Mutating an antibody Fv against a Lachnospiraceae HTH crp-type domain

The surface this antibody covers is a mix of helix, strand and loop, with charged side chains set among hydrophobic ones. It belongs to an HTH crp-type domain-containing protein from Lachnospiraceae. All structures and outcomes here are computational predictions, not measurements, so experiments might show different effects on binding.

Target: MIEEKELDLFLTDNYKVLSLMNKPCYLVGGTYTSITQKEIADALGFNIMKANSIIKRLIEMGYVHAIEKHRGRYIVTEKAKAIIEKIER

Starting Fv: VH: EVQLVQSGAEVKKPGESLRISCKGSGYTPDVVQWEWVRQMPGKGLEWMGDIVPEIGLITYSPSFQGHVTISADKSISTAYLQWSSLKASDTAMYYCARNATYGLSGMAYWGQGTLVTVSS VL: DIVMTQTPLSLPVTPGEPASISCKSSQSLLNDDSGDNYLTWYLQKPGQSPQLLIYWASNRFSGVPDRFSGSGSGTDFTLKISRVEAEDVGVYYCQNSVSAPGTFGQGTKLEIK

This is the structural model for those sequences.
């Protein structure tokens, strides 16, 4: 896994989605993020297909985990939080 | 390679307690979702519940709520299924399963099963 | 709870012939967050643990032969085997993967006649 690939992620719309999902206002009891893909799309001005594509990429790369059988519940992984903290310093 | 190894077969009497385990090895992502499935002799598969140890999320099928306890120890990649008081009707094969790695759905990895026999 | 109904429950097949298994759910399995149908298929071969065949209604899991295909949406789903082989014998299960509890169908026993 290469730093260049992760850097490209954080210079694009992918970072906007990840940063939104990490906001405390969506965090339920300090555990999981409760937000739908439609809510993400609306908040960022994306169409739903674009939001869906980005979220699937974030899941594939290990930055987000979708909780199966619990739609709209996600975990922003520790891997993702570490990168977000570096960028936002 | 991901492998799930369950604890050995058990022979118990009604009223006894029991905890069985499922230990994962191989590639382990930051977040894992474990599931337990019952198969009574000669019958189909029944979903019992799941756990996401990273966040302590536990969900039970209504059929098993209050009868079993699902838990995990993420430090040793192990999920548990526990009864405080076994019944003869708990005689079954019990499987643990784990969801696939990132970007996939479904129970991709299954343990070998633990046969629990409860008889008077 | 979503009730999953499989037909047929028993499916004797001549090797080399196609097989088709129906799974119907009492409620839609469309995950309206992702737009995918969260219907999962498993095979349990005699004496073995279940194994994943198909996820999201139509996606073959890694290593599953391409003679297996899944289709359907909403409440109606189908698993097809284009040419049955002896190693395909066992019990096939569909599962609701969209919501808890993740209920299974009753199973379809595929056997060589």

Numbering is sequential along each chain and follows no antibody scheme. Antibody residues are marked heavy or light, and unmarked residues are the target's. At the start, the heavy chain lies over H65, I75 and the loop from I67 to H70, while light CDR-L1 reaches Q37, N52 and K56. Each design is made from the incumbent, the best so far, and compared with it.

Heavy I55F, in CDR-H2, ranks far worse than the start. The isoleucine packs against T31, Y32 and I75. Phenylalanine keeps I75 but otherwise meets T33, S34 and I67, and the pose shifts. New contacts appear, but heavy V31, Q33 and T59 lose their packing on H65, E68 and H70. The ring seems too large for the original seat.

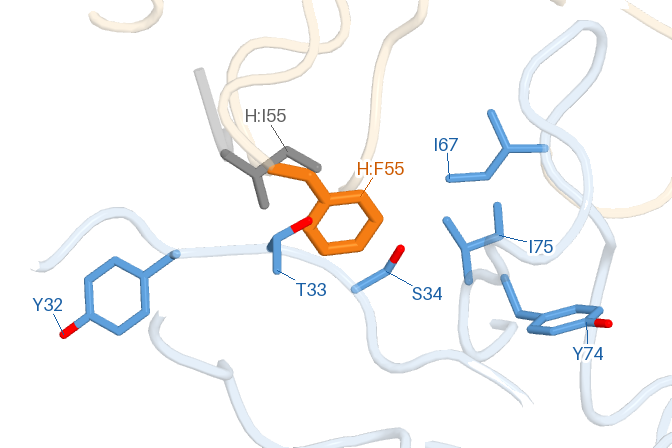
Heavy I55F near Y32, I67 and I75, with the old binder laid onto the new pose, the old side chain gray, the new one orange and target residues blue. Here and below, any dashes link polar atoms that lie close in one sampled model; some don't hold up in repeat predictions, and the text doesn't count them.

Light D33A, in CDR-L1, is predicted to be severely damaging. The aspartate rests against T36, Q37 and G72 and hydrogen-bonds to Y74 and the Q37 backbone. With alanine, the model cannot place the antibody confidently. A methyl group accepts no hydrogen bonds, so a polar anchor has probably been removed.

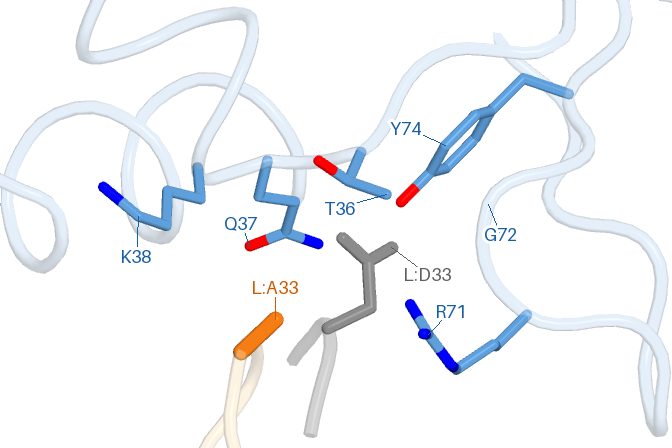
Light D33A laid onto the earlier pose, beside T36, Q37, G72 and Y74.

Light D36V also ranks far worse. This CDR-L1 aspartate forms a salt bridge with K56, and the valine design has no reliable pose. Valine offers the lysine no countercharge, a likely reason for the loss.

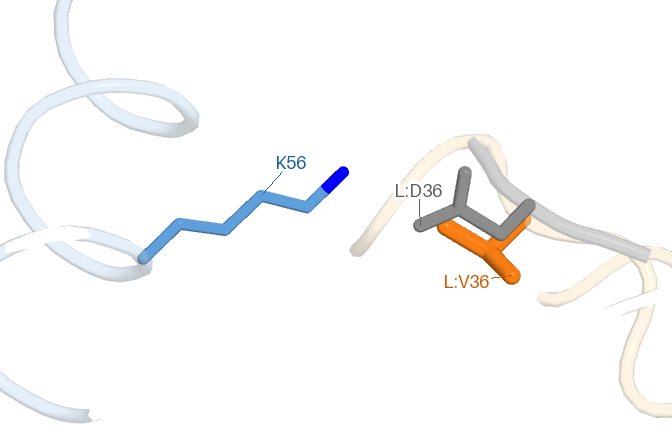
Light D36V laid onto the earlier pose, beside K56.

For light S34R, in the same loop, the prediction is severe damage. The serine hydrogen-bonds to N52 through its backbone. Arginine could in principle do the same, yet no dependable pose emerges. Its bulk, or its positive charge near K56, may be responsible.

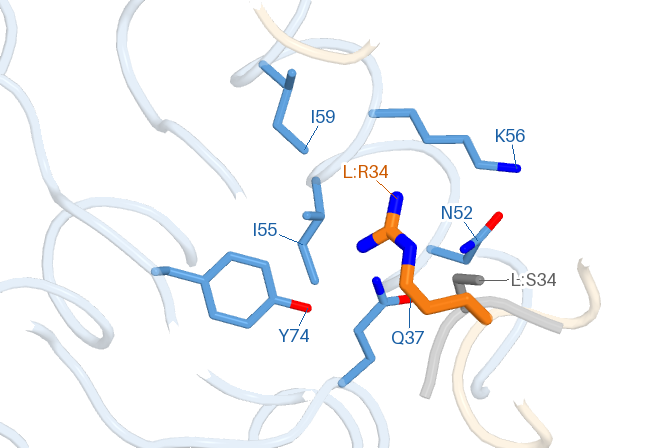
Light S34R laid onto the earlier pose, near Q37, N52 and K56.

Heavy G103R, in CDR-H3, ranks far below the start. The glycine only grazes I59, and the arginine design leaves the binding mode uncertain. So small a contact explains little, and the loop may depend on glycine's flexibility or size.

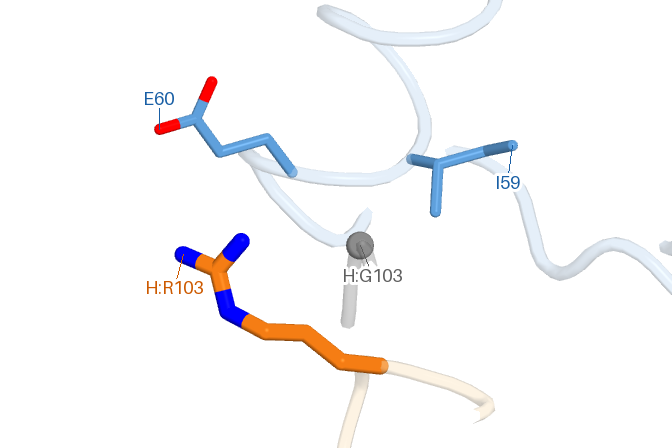
Heavy G103R with I59 and E60.

Light G35L is predicted to be advantageous and becomes the incumbent. This CDR-L1 glycine has no stable contact with the target, whereas leucine packs against the helix residue I48. Light D33 also gains a hydrogen bond to the G72 backbone. Covering a hydrophobic side chain from a previously unused position plausibly accounts for the gain.

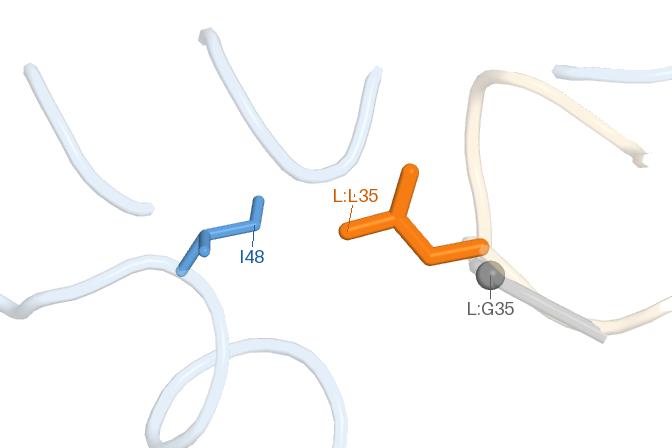
Light G35L with I48.

Light S99N, in CDR-L3, is predicted to be tolerated, ranking about level, and the incumbent stays. Serine and asparagine both just brush K69, so exchanging these small polar residues changes little.

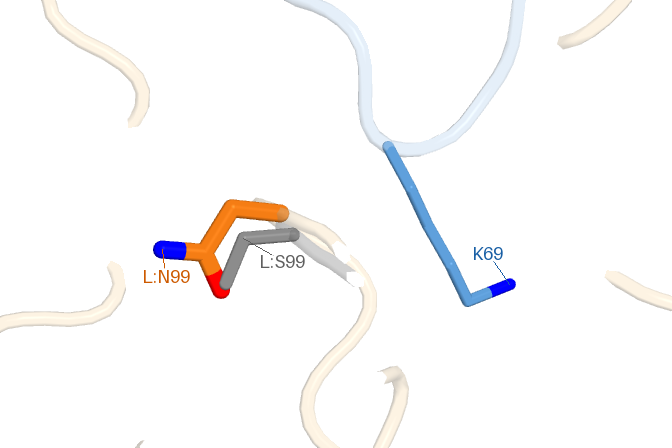
Light S99N with K69.

Light L35I ranks better and takes over as incumbent. Leucine reaches only I48, but isoleucine packs against I48, M49 and N52. Its branch lies closer to the backbone, which seems to suit this helix face. The neighbors adjust as well. Light D36 gains a hydrogen bond to N52 as the light S34 backbone loses one. Light D33 gives up its Y74 bond and Q37 packing, while gaining R71 packing and a backbone-to-backbone bond with Q37.

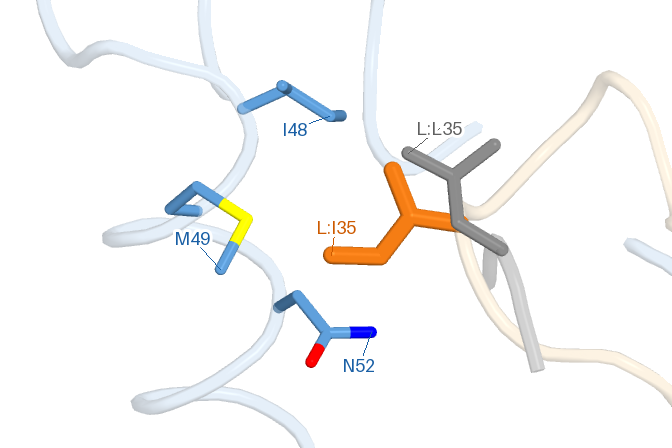
Light L35I with I48, M49 and N52.

Heavy V31P, in CDR-H1, is predicted to be advantageous and joins light I35 in the new incumbent. Valine packs on the strand residues H65 and I75, and proline keeps both while adding T77. The broader packing, perhaps helped by a stiffer loop, appears to outweigh two losses: the heavy D30 hydrogen bond to the K79 backbone and the light N31 contact with R71.

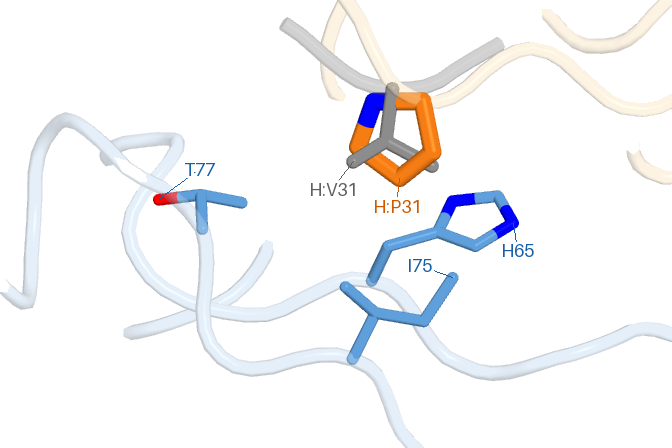
Heavy V31P with H65, I75 and T77.

Heavy Q33K, also in CDR-H1, ranks far worse. Glutamine lies against I67 and E68 and hydrogen-bonds to the E68 backbone. Lysine keeps the bond but loses the packing and brings a positive charge close to K69. Heavy L104 also comes away from K56, I59 and E60. Repulsion from K69 probably disturbs the wider fit.

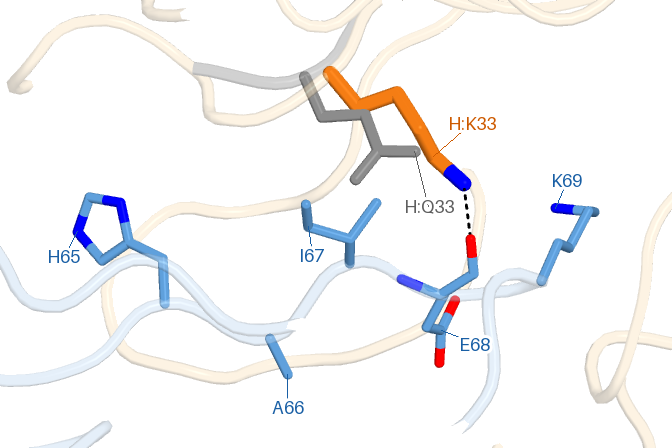
Heavy Q33K with I67, E68 and K69.

Returning to leucine with light I35L ranks worse. Packing shrinks from I48, M49 and N52 to I48 alone, and light D36 loses its bond to N52. Light D33 recovers its earlier Q37 and Y74 contacts, evidently without making up the difference. The preference for isoleucine therefore holds with heavy P31 present.

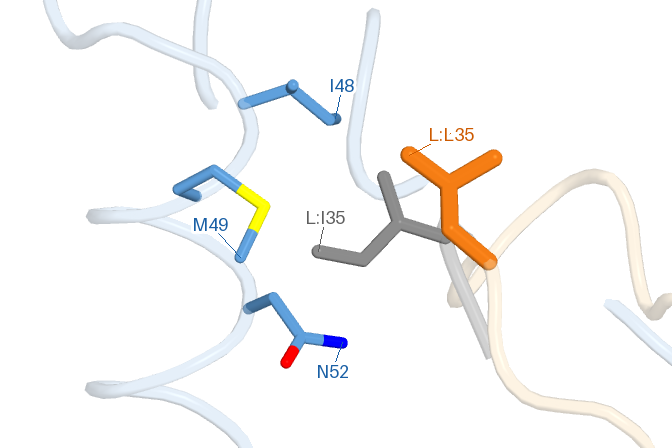
Light I35L with I48, M49 and N52.

Heavy G103L is predicted to be damaging. Glycine's faint contact with I59 disappears, leucine finds no lasting partner, and neighboring heavy Y102 loses its packing on G62. Taken with the arginine result, this suggests that a large side chain here upsets CDR-H3, whether charged or not.

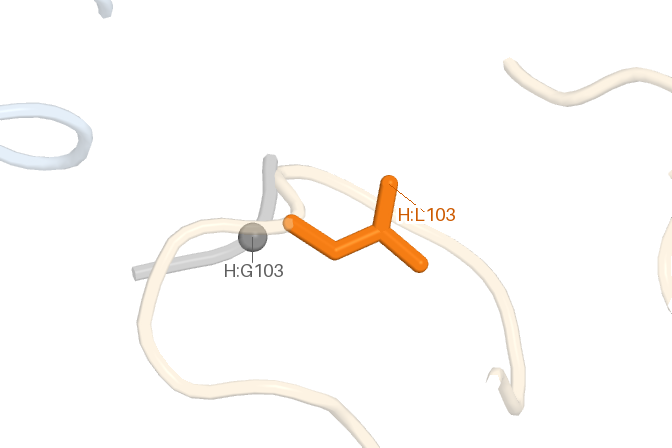
Heavy G103L, with no target residue close enough to be drawn.

Light V98L, in CDR-L3, ranks below the incumbent. Valine skims K69, H70 and R71, while leucine packs on R71 alone, and heavy I55 picks up G30. These contacts do not explain the decline.

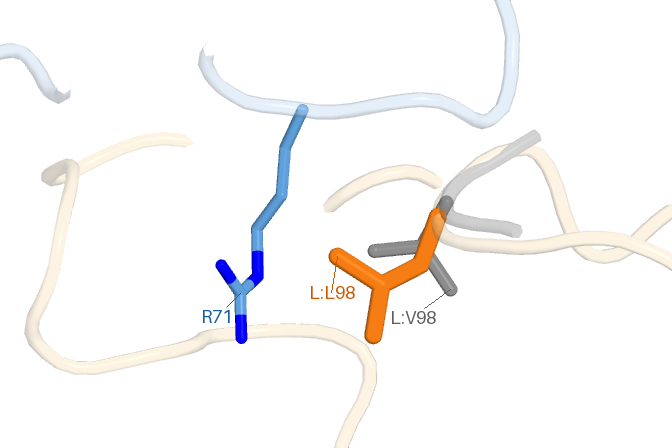
Light V98L with R71.

Light I35Y is predicted to be strongly damaging. Tyrosine retains I48 but loses M49 and N52, and the light D36 bond to N52 goes too. Despite new hydrogen bonds elsewhere, heavy Y102 leaves E60, heavy L104 leaves K56, and heavy E35 comes close to the like-charged E68. Since both leucine and isoleucine improve on glycine here, the ring's size and shape are the likely problem.

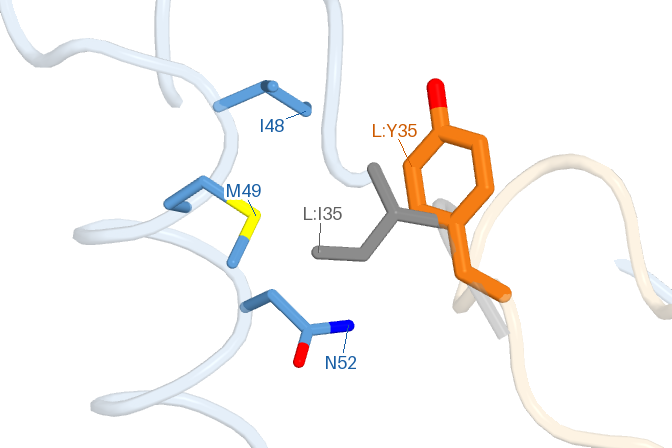
Light I35Y with I48, M49 and N52.

Light Q95T, in CDR-L3, is predicted to be tolerated, with no real change in rank, and is not kept. Glutamine scarcely reaches K69, and threonine makes no consistent contact. Light N31 regains R71 and light S97 hydrogen-bonds to E68, without a net benefit.

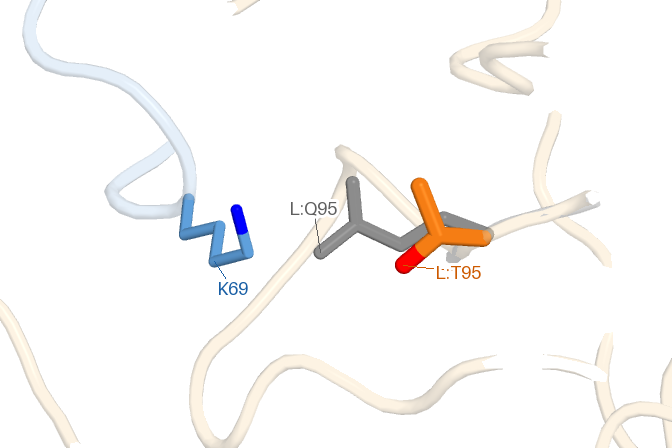
Light Q95T with K69.

Heavy P31A ranks worse. Proline covers H65, I75 and T77, but alanine reaches only I75. Across alanine, valine and proline, the results fit a preference for covering more of this patch.

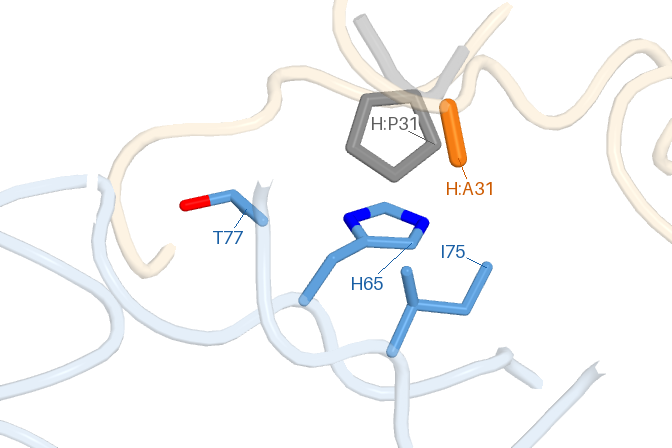
Heavy P31A with H65, I75 and T77.

Light S97L, in CDR-L3, ranks far worse. Serine lies just within reach of E68 and K69. Leucine packs on K69 and forms a backbone-to-backbone hydrogen bond with it, and heavy D50 gains a salt bridge to the same lysine. However, heavy E35 approaches E68, heavy Q33 loses I67, and heavy L104 loses K56 and E60. The local gains seem to come at the expense of the heavy chain's fit.

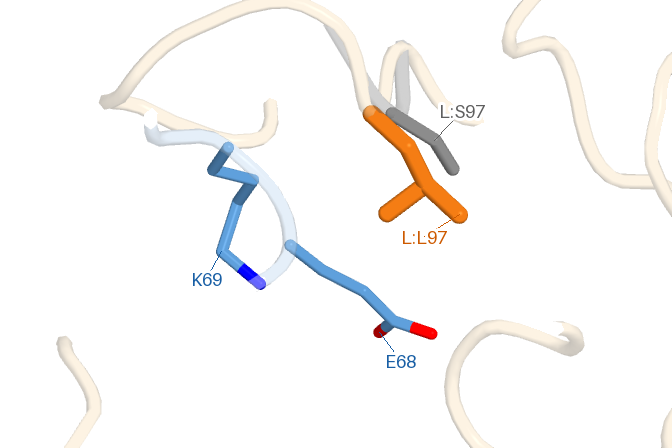
Light S97L with E68 and K69.

The best design overall carries heavy V31P and light G35I, the latter reached by way of leucine. It ranks far better than the start, and its predicted interface is confident.

Final Fv: VH: EVQLVQSGAEVKKPGESLRISCKGSGYTPDPVQWEWVRQMPGKGLEWMGDIVPEIGLITYSPSFQGHVTISADKSISTAYLQWSSLKASDTAMYYCARNATYGLSGMAYWGQGTLVTVSS VL: DIVMTQTPLSLPVTPGEPASISCKSSQSLLNDDSIDNYLTWYLQKPGQSPQLLIYWASNRFSGVPDRFSGSGSGTDFTLKISRVEAEDVGVYYCQNSVSAPGTFGQGTKLEIK

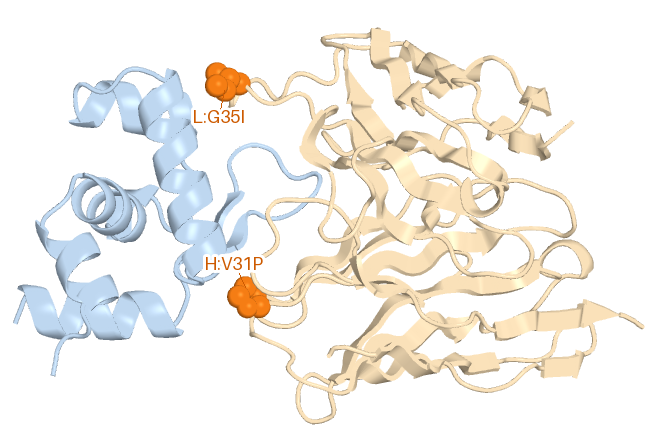
The whole final complex, with the target pale blue, the binder pale orange and the side chains that differ from the start as orange spheres.

The predictions favor compact hydrophobic side chains at three sites on this target: light I35 against I48, M49 and N52, heavy P31 over H65, I75 and T77, and heavy I55 against T31, Y32 and I75. Around these they favor polar partners, with aspartate at light 33 beside Q37 and G72, aspartate at light 36 for N52 and K56, serine at light 34, and neutral glutamine at heavy 33 against I67 and E68. The modelled interface also has heavy E35 paired with K69, light D32 paired with R71, heavy S105 and G106 bonded to E68, and heavy L104 across K56, I59 and E60, although no mutation tests those positions.

The predictions argue against aromatic rings at heavy 55 and light 35, long basic side chains at heavy 33 and light 34, and removing the aspartates at light 33 and 36. Heavy 103 fares best as glycine. Along CDR-L3, the polar swaps at light 95 and 99 change little, while leucine at light 97 or 98 is disfavored even though it adds packing. New contacts appear most useful when they fill an open patch and leave the main heavy-chain contacts in place.